The site on this bacterial CULT domain-containing protein poses a problem of mixed chemistry. Aromatic and aliphatic side chains on its strands lie beside loops with exposed backbone groups and scattered charges, so a binder must cover greasy surface while finding partners for the polar atoms it buries. Every structure and outcome described here is computed, and none is measured.

The target sequence: MSSTITTTRTARVDRTPLLLREPRSSGGAGLPDTAPGDETEVKDAAPLVCRRCRTVITGRDQAIVVNDAHLHAFFNPAGVVYEIRCFRQAPGCFIHGRPTTEFTWFNGYSWQFCLCSTCMTHLGWFFSAADFSFYGLIGNRLDAG

The starting design, a helical minibinder of 92 residues: MSFREFLEEIKDPRERREKIDKIIRALRRLWPKVKEMARKRGLNWTEEDLEKAIKALEEVAEKEPREFMIFYRNKDDPDMVFHIIFFLLSLV

The predicted pose of the binder on its target:
């Protein structure tokens, strides 16, 4: 059984202070002194990969706030809990199934399964409404890349 | 395993049968937890419903190879098993 969050026709998009204040180096400078000066860093996205097969799914720079939180805990009284994180884009996902509102956790959104595009492991859901969409990904099924 | 590789494997009816059996065993193993999850959501699934879902799986394995792969890859995930059974029951 999941918690129902109040309907919003347009999810608020806000970079939480935690996400904006994460001590990631931009340009690879968790070490502000010179990492190799000629490096071409692609790690400013800080990739998140499928825990099972290591396919790149999304990046920390894709994190967004939906309904006032980036991290949501959904559970039923029987103690089954998903901790999901919201992302604007997740190119490594395969979106599967017809959109449905059945059992949706985000009132006003339809969902489809979001699977690893390589190994088909269930990673979360793609949530869509008329004017906004996002990926709700299960945090413990991703790893830092 | 990619979907392409999965498709090649299940062309062999023996491989397909073995994967179906693995899914069935997982459904039965997780059934007590999944039945309780369903009850909390107002669904009163019975043992008869489990058997109907298992029967429908046979058809999905033949006709819907992407669904079949999704079931196979996620058979040990209780929340996916809930959705697998819900989906299978919608076909009956």
């Amino acid at each position: 059984m999941s918690s129902t969050i109040t309907t919003t026709r347009t999810a608020r998009v806000d970079r939480t202070p935690l996400l904006l204040r994460e001590p990631r180096s931009s340009g690879g400078a968790g070490l502000p002194d010179t990492a190799p000066g000629d490096e071409t860093e692609v790690k400013d996205a800080a990739p998140l990969v499928c825990r099972r097969c290591r396919t790149v799914i999304t990046g920390r720079d894709q994190a967004i706030v939906v309904n006032d939180a980036h991290l949501h805990a959904f559970f039923n009284p029987a103690g089954v809990v998903y901790e999901i994180r919201c992302f604007r884009q997740a190119p490594g996902c395969f979106i599967h199934g017809r959109p449905t509102t059945e059992f949706t956790w985000f009132n006003g959104y339809s969902w489809q399964f979001c699977l690893c595009s390589t190994c088909m492991t269930h990673l979360g859901w793609f949530f869509s409404a008329a004017d906004f969409s996002f990926y709700g990904l299960i945090g413990n099924r991703l790893d830092a890349g | 395993m990619s979907f392409r590789e999965f498709l090649e494997e299940i062309k062999d009816p023996r491989e397909r049968r073995e994967k179906i059996d693995k899914i069935i065993r997982a459904l039965r193993r997780l059934w007590p937890k999944v039945k309780e999850m369903a009850r909390k959501r107002g669904l009163n699934w019975t043992e008869e419903d489990l058997e109907k879902a298992i029967k429908a799986l046979e058809e999905v394995a033949e006709k819907e190879p992407r669904e079949f792969m999704i079931f196979y890859r996620n058979k040990d995930d209780p929340d996916m098993v809930f959705h697998i059974i819900f989906f299978l029951l919608s076909l009956v």

Each candidate is built from and compared with the template, meaning the best design so far. Substitutions are always in the binder.

## Candidate 1: the loop after helix 4

What does N74W do to the starting design? It is predicted to diminish binding greatly, and no reliable pose emerges. The binder's N74 hydrogen-bonds to the backbone of target M120 and H122 while resting against T121 and H122. A compact amide suits such exposed backbone, whereas tryptophan probably cannot fit the space or reproduce the bonds.

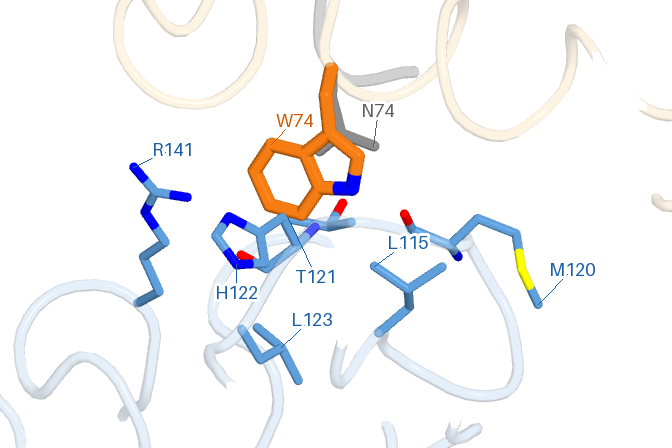
N74W is overlaid on the template's pose near target M120, T121 and H122, with the old side chain gray, the new one orange and target residues blue. Here and below, any dashes link polar atoms that lie close in one sampled model; the text counts only contacts that most of the models share.

## Candidate 2: three helices

How do F3I, M69I and D79T fare together? They come out far behind in the prediction, without a dependable pose. In the template, F3 grazes target T118, M69 lies against target C119 and M120, and D79 hydrogen-bonds to target Y82. Branched isoleucine may fit less well than flexible methionine, and threonine lacks aspartate's charge, but the effects cannot be separated.

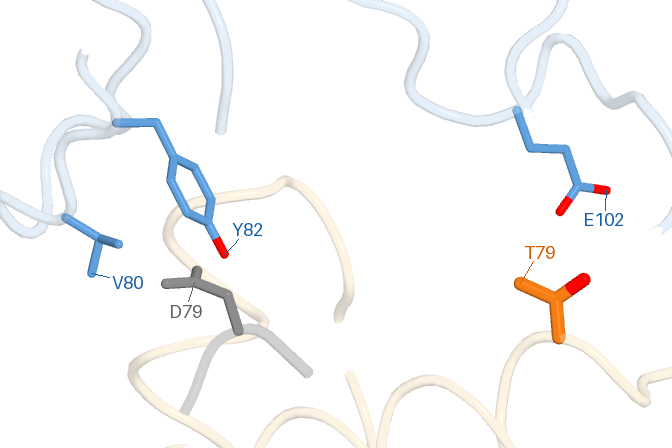
D79T is overlaid on the template's pose beside target V80, Y82 and E102.

## Candidate 3: two lysines

What follows from R66K with D79K? The result is a much poorer predicted binder, whose placement is uncertain. R66 rests on target F94, and lysine keeps its charge but lacks the flat guanidinium group that suits an aromatic ring. D79K replaces a hydrogen-bond acceptor for target Y82 with a longer, positive donor. That is the more drastic chemical change, though either could contribute.

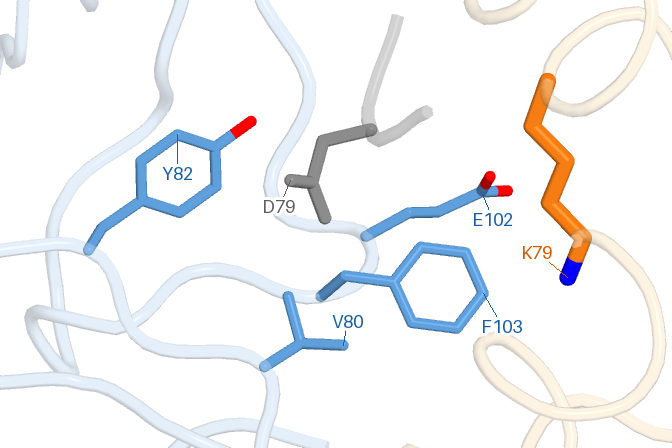
D79K is overlaid on the template's pose near target V80, Y82, E102 and F103.

## Candidate 4: amides for charges

What happens with R73Q, D77Q and D79N? Predicted binding diminishes sharply, and the model finds no convincing pose. R73 hydrogen-bonds through backbone to target R52, despite their like charges, bonds to the backbone of target C119 and lies against target M120. D77 forms a salt bridge with target R141, and D79 bonds to target Y82. Amides can hydrogen-bond but cannot form salt bridges, so polarity alone appears insufficient for at least one of these positions.

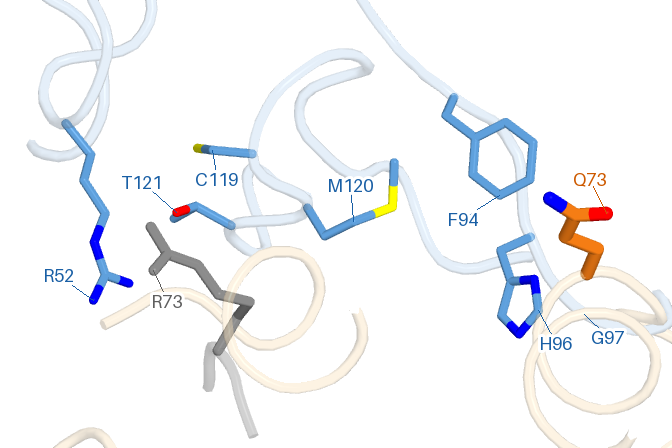
R73Q is overlaid on the template's pose near target R52, C119 and M120.

## Candidate 5: the N-terminus

How does S2N compare? It comes out ahead in the prediction and becomes the template. Serine and asparagine both only brush target T118, so the local contact does not explain the gain. The pose does shift, and in the new template D79 hydrogen-bonds to target N76 as well as Y82.

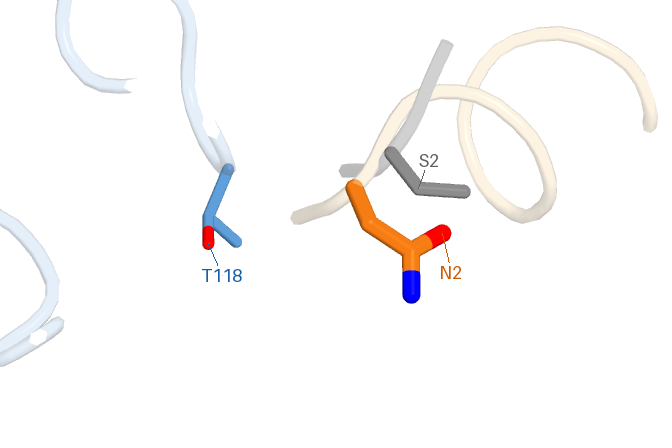
S2N is shown beside target T118.

## Candidate 6: two rings and a leucine

What do K40H, M69Y and D79L bring? They are predicted to diminish binding severely, leaving no trustworthy pose. K40 donates a hydrogen bond to the backbone of target P77, which the shorter histidine may not reach. Tyrosine puts a rigid ring where M69 meets target C119 and M120, and leucine cannot make D79's hydrogen bonds to target N76 and Y82. Any of these could account for the loss.

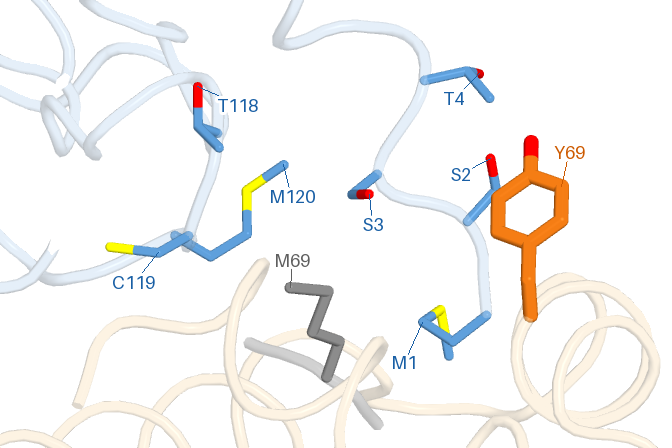
M69Y is overlaid on the template's pose near target T118, C119, M120 and the target's N-terminal residues.

## Candidate 7: helices 1 and 5

What is the effect of R4E and F86Y? The pair makes a better predicted binder and is carried forward. Neither position holds a steady target contact before or after, although F86 lay against target E102 in the starting design. A charge reversal and an added hydroxyl might act through the binder's own fold or surface, but the contacts offer no explanation.

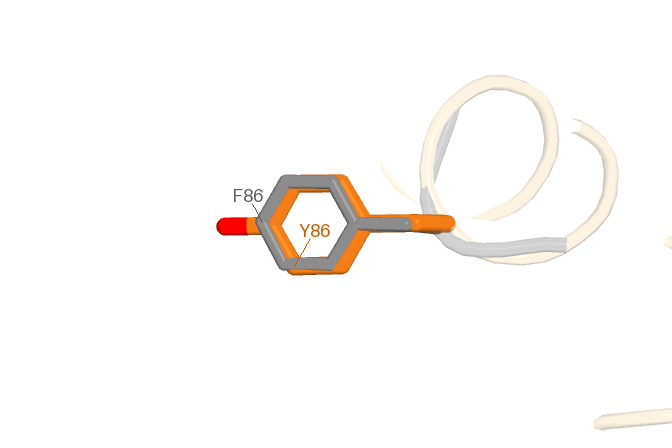
F86Y is shown, with no target residue close enough to draw.

## Candidate 8: helices 1 and 2 and a loop

Where do F3I, K33E and N74Q leave the design? It falls far behind in the prediction, with no credible pose. F3 skims target T118, K33 rests on target A78, and N74 bonds to the backbone of target M120 and H122. Glutamine keeps the amide but adds a carbon to its reach. Taken with N74W, this suggests that position 74 needs asparagine's short length, although the other substitutions cloud the inference.

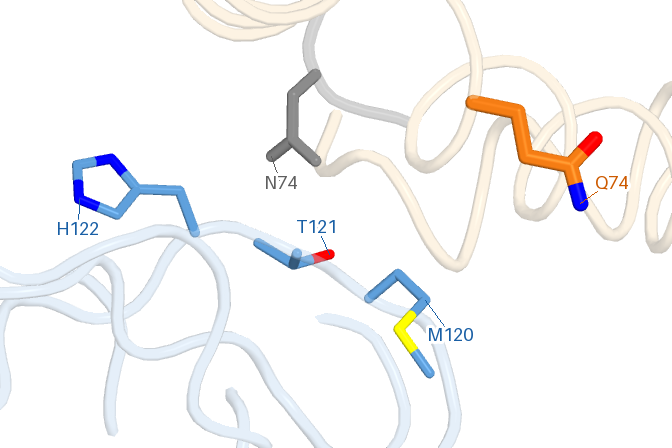
N74Q is overlaid on the template's pose beside target M120, T121 and H122.

## Candidate 9: the loop after helix 2

What does N44E do on its own? It yields a poorer predicted binder, so the template stands. Neither side chain contacts the target steadily. Elsewhere, R41 gains contact with target P77 and R66 with target F94, while the binder's M80 loses contact with target L115. Losing that hydrophobic contact may outweigh the gains, though the link to position 44 is unclear.

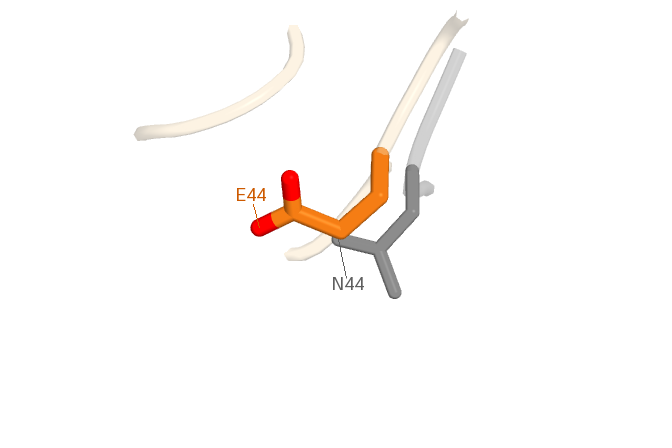
N44E is shown, with no target residue near enough to draw.

## Candidate 10: helix 2 and a proline

How does the design respond to K22E, W31F and K75P? The set is predicted to boost binding, and all three enter the template. None of these positions touches the target steadily, before or after, yet R66 gains contact with target F94 and D77 with target H122. Proline restricts the backbone and may steady the loop carrying N74 and D77, but its contribution is not isolated.

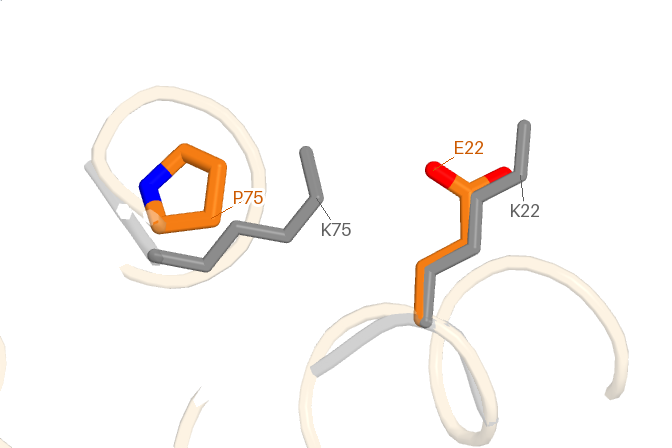
K22E and K75P are shown with the old binder laid onto the new pose and no target residue in range.

## Candidate 11: helices 2, 3 and 5

What comes of R17Q, K55E and P78L? This candidate comes out ahead in the prediction and takes over as the template. Positions 17 and 55 have no steady target contact in either form. The binder's P78 grazes target V80, while leucine lightly touches both V80 and A78, and K33 loses its contact with target A78. Leucine suits these small nonpolar neighbors, but so light a touch cannot be assumed to explain the gain.

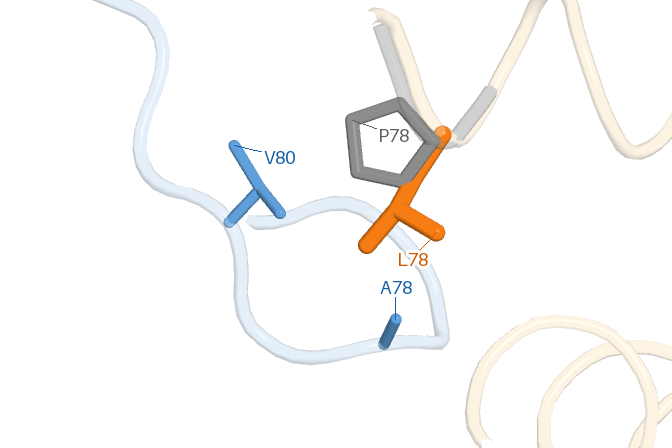
P78L is shown beside target A78 and V80.

## Candidate 12: one base for another

Does K40R make a difference? Predicted binding is about level, and the template keeps lysine. Both residues lie against target P77 and hydrogen-bond to its backbone. A long, positive donor seems to serve here whichever group it ends in.

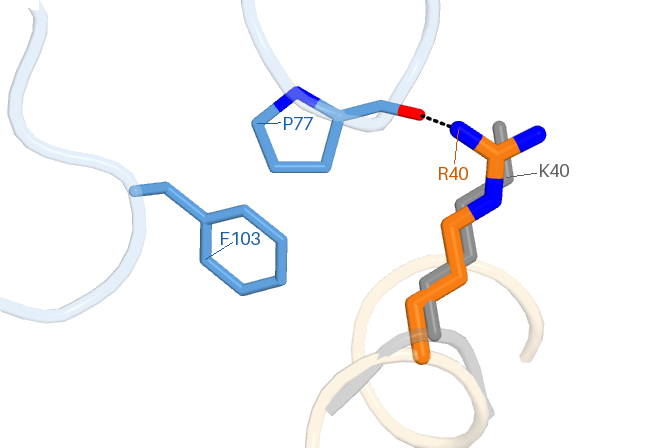
K40R is shown near target P77 and F103.

## Candidate 13: acid to amide

What about E67Q? The prediction is essentially unchanged, and the template retains glutamate. E67 hydrogen-bonds to target H96, whereas glutamine only brushes it. That bond therefore seems to add little, perhaps because the binder's H83 also bonds to the same histidine.

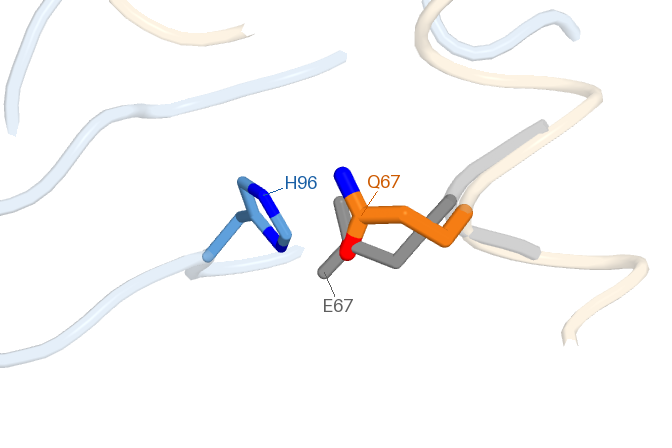
E67Q is shown beside target H96.

## Candidate 14: helices 2, 4 and 5

How do D21N, M69F and L78P perform? They come out behind in the prediction and are not kept. Position 21 has no steady target contact either way, and phenylalanine lies against target C119 and M120 as methionine does. Restoring proline gives up the light touch on target A78, which K33 contacts again. A ring can evidently be modelled at position 69, but the cause of the decline remains unresolved.

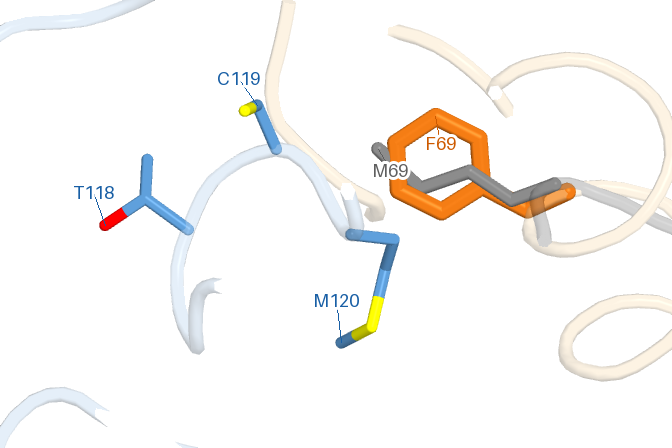
M69F is shown near target T118, C119 and M120.

## Candidate 15: lysine, tryptophan and leucine

What results from F3K, R73W and D79L? The combination is a far poorer predicted binder, with no settled pose. F3 only grazes target T118, but R73 lies along target R52, C119 and M120 and bonds to the C119 backbone. D79 bonds to target N76 and Y82 and now also touches F113. Bulky tryptophan and nonpolar leucine probably cannot preserve these polar networks, though lysine's part is unknown.

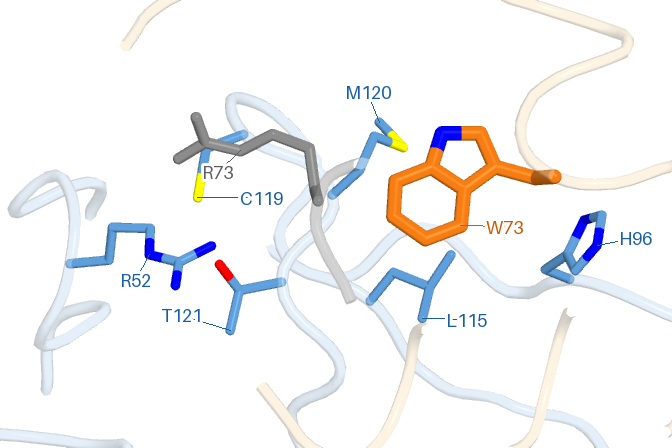
R73W is overlaid on the template's pose near target R52, H96, L115, C119 and M120.

## Candidate 16: tyrosine and two lysines

How do R41Y, E67K and M80K measure up? Together they are predicted to diminish binding heavily, and no pose is reliable. Tyrosine cannot keep R41's salt bridge with target E102, even if it could still meet target F103. E67K reverses the charge beside target H96. M80K puts a charge where methionine nestles against target F113, L115 and H122, a plausibly costly move, though it is not tested alone.

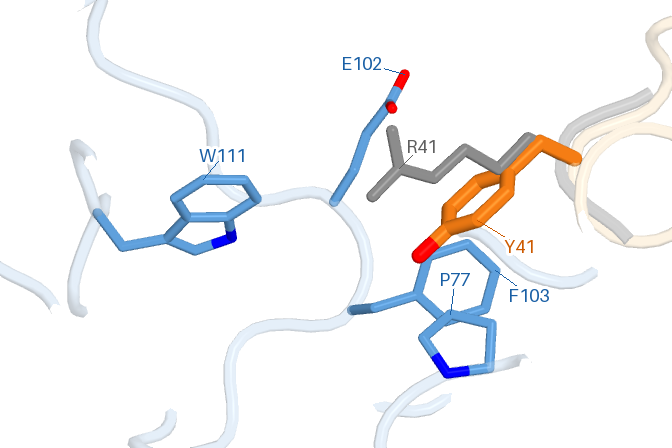
R41Y is overlaid on the template's pose near target P77, E102, F103 and W111.

## Candidate 17: the N-terminus, a loop and helix 5

What is the outcome of N2H, D77Q and H83S? The candidate lands far behind in the prediction and lacks a believable pose. N2 merely skims target T118. D77 hydrogen-bonds to target H122 and pairs with target R141, a salt bridge that glutamine cannot make. H83 bonds to target H96 and lies against both H96 and F113, a gap serine is probably too small to fill. The latter two substitutions are the likelier causes.

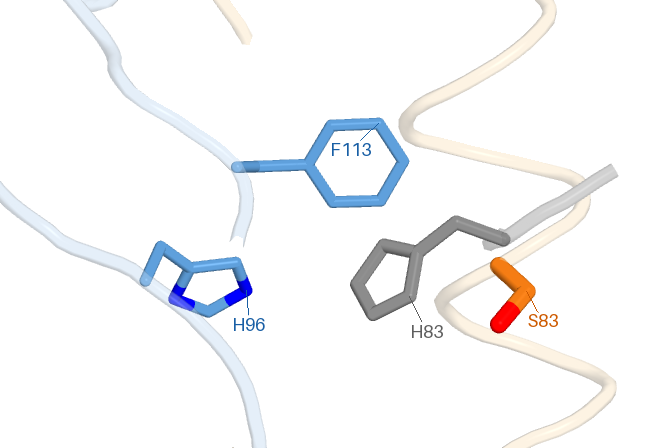
H83S is overlaid on the template's pose beside target H96 and F113.

## Candidate 18: serine and two acids

What do N2S, L78E and M80D produce? They give a much poorer predicted binder that the model cannot place with confidence. N2S undoes an earlier gain beside target T118, and L78E brings an acid toward nonpolar target A78 and V80. M80D sets a short carboxylate where methionine meets target F113, L115 and H122. Taken with M80K, this suggests that the patch disfavors either charge, although both substitutions come with others.

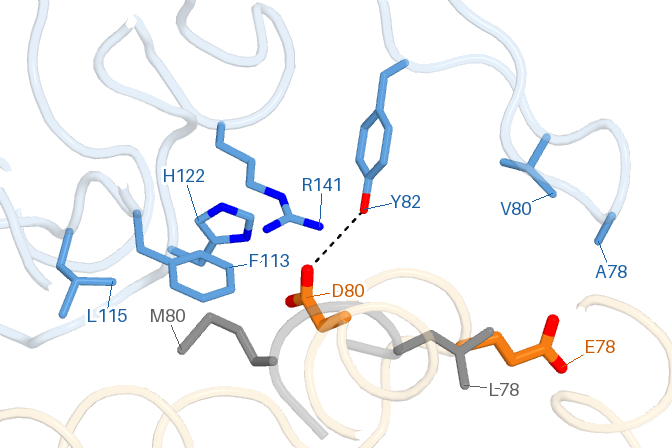
M80D and L78E are shown near target A78, V80, Y82, F113, L115, H122 and R141.

## The overall best design

Candidate 11 is the best design, a far better predicted binder than the start, with a confidently modelled interface. It carries S2N, R4E, R17Q, K22E, W31F, K55E, K75P, P78L and F86Y.

Its sequence: MNFEEFLEEIKDPRERQEKIDEIIRALRRLFPKVKEMARKRGLNWTEEDLEKAIEALEEVAEKEPREFMIFYRNPDDLDMVFHIIYFLLSLV

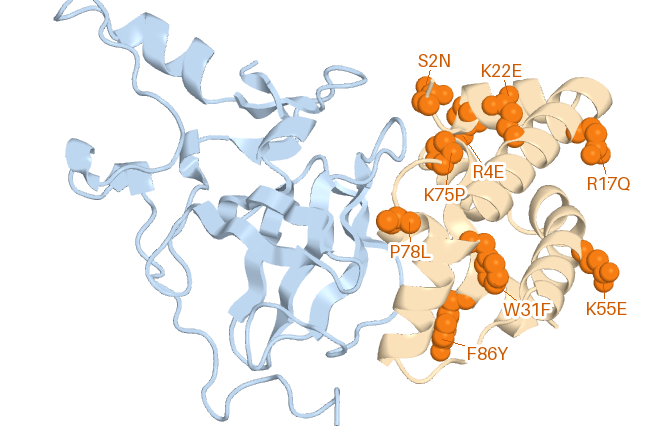
The final complex is shown with the target pale blue, the binder pale orange and the side chains that differ from the start as orange spheres.

## What this target wants

The predictions favor an interface carried by the binder's helix 4, the following loop and the start of helix 5. Its polar positions call for a compact amide at 74 against the backbone of target M120 and H122, arginine at 73 beside target R52 and C119, and aspartates at 77, for target H122 and R141, and at 79, for target N76 and Y82. Of these, only position 74 is tested alone.

The favored design covers the hydrophobic surface with M69 on target C119 and M120, I70 on target H96, L115 and M120, and M80 on target F113, L115 and H122. H83 supplies a hydrogen-bonding ring for target H96, and R66 rests on target F94. From helix 2, M37 meets target A78, R41 pairs with target E102, and either lysine or arginine at 40 reaches the backbone of target P77. Position 67 accepts glutamate or glutamine.

The predictions disfavor bulk at 74 and, on the evidence of combined substitutions, charge at 80, a small residue at 83 and replacement of R73, D77 or D79. The predicted gains come from positions that touch the target lightly or not at all, often in sets that reduce the binder's positive charge, although N44E shows that an added acid can also hurt. What the predictions favor is keeping the central contacts intact while refining the binder around them.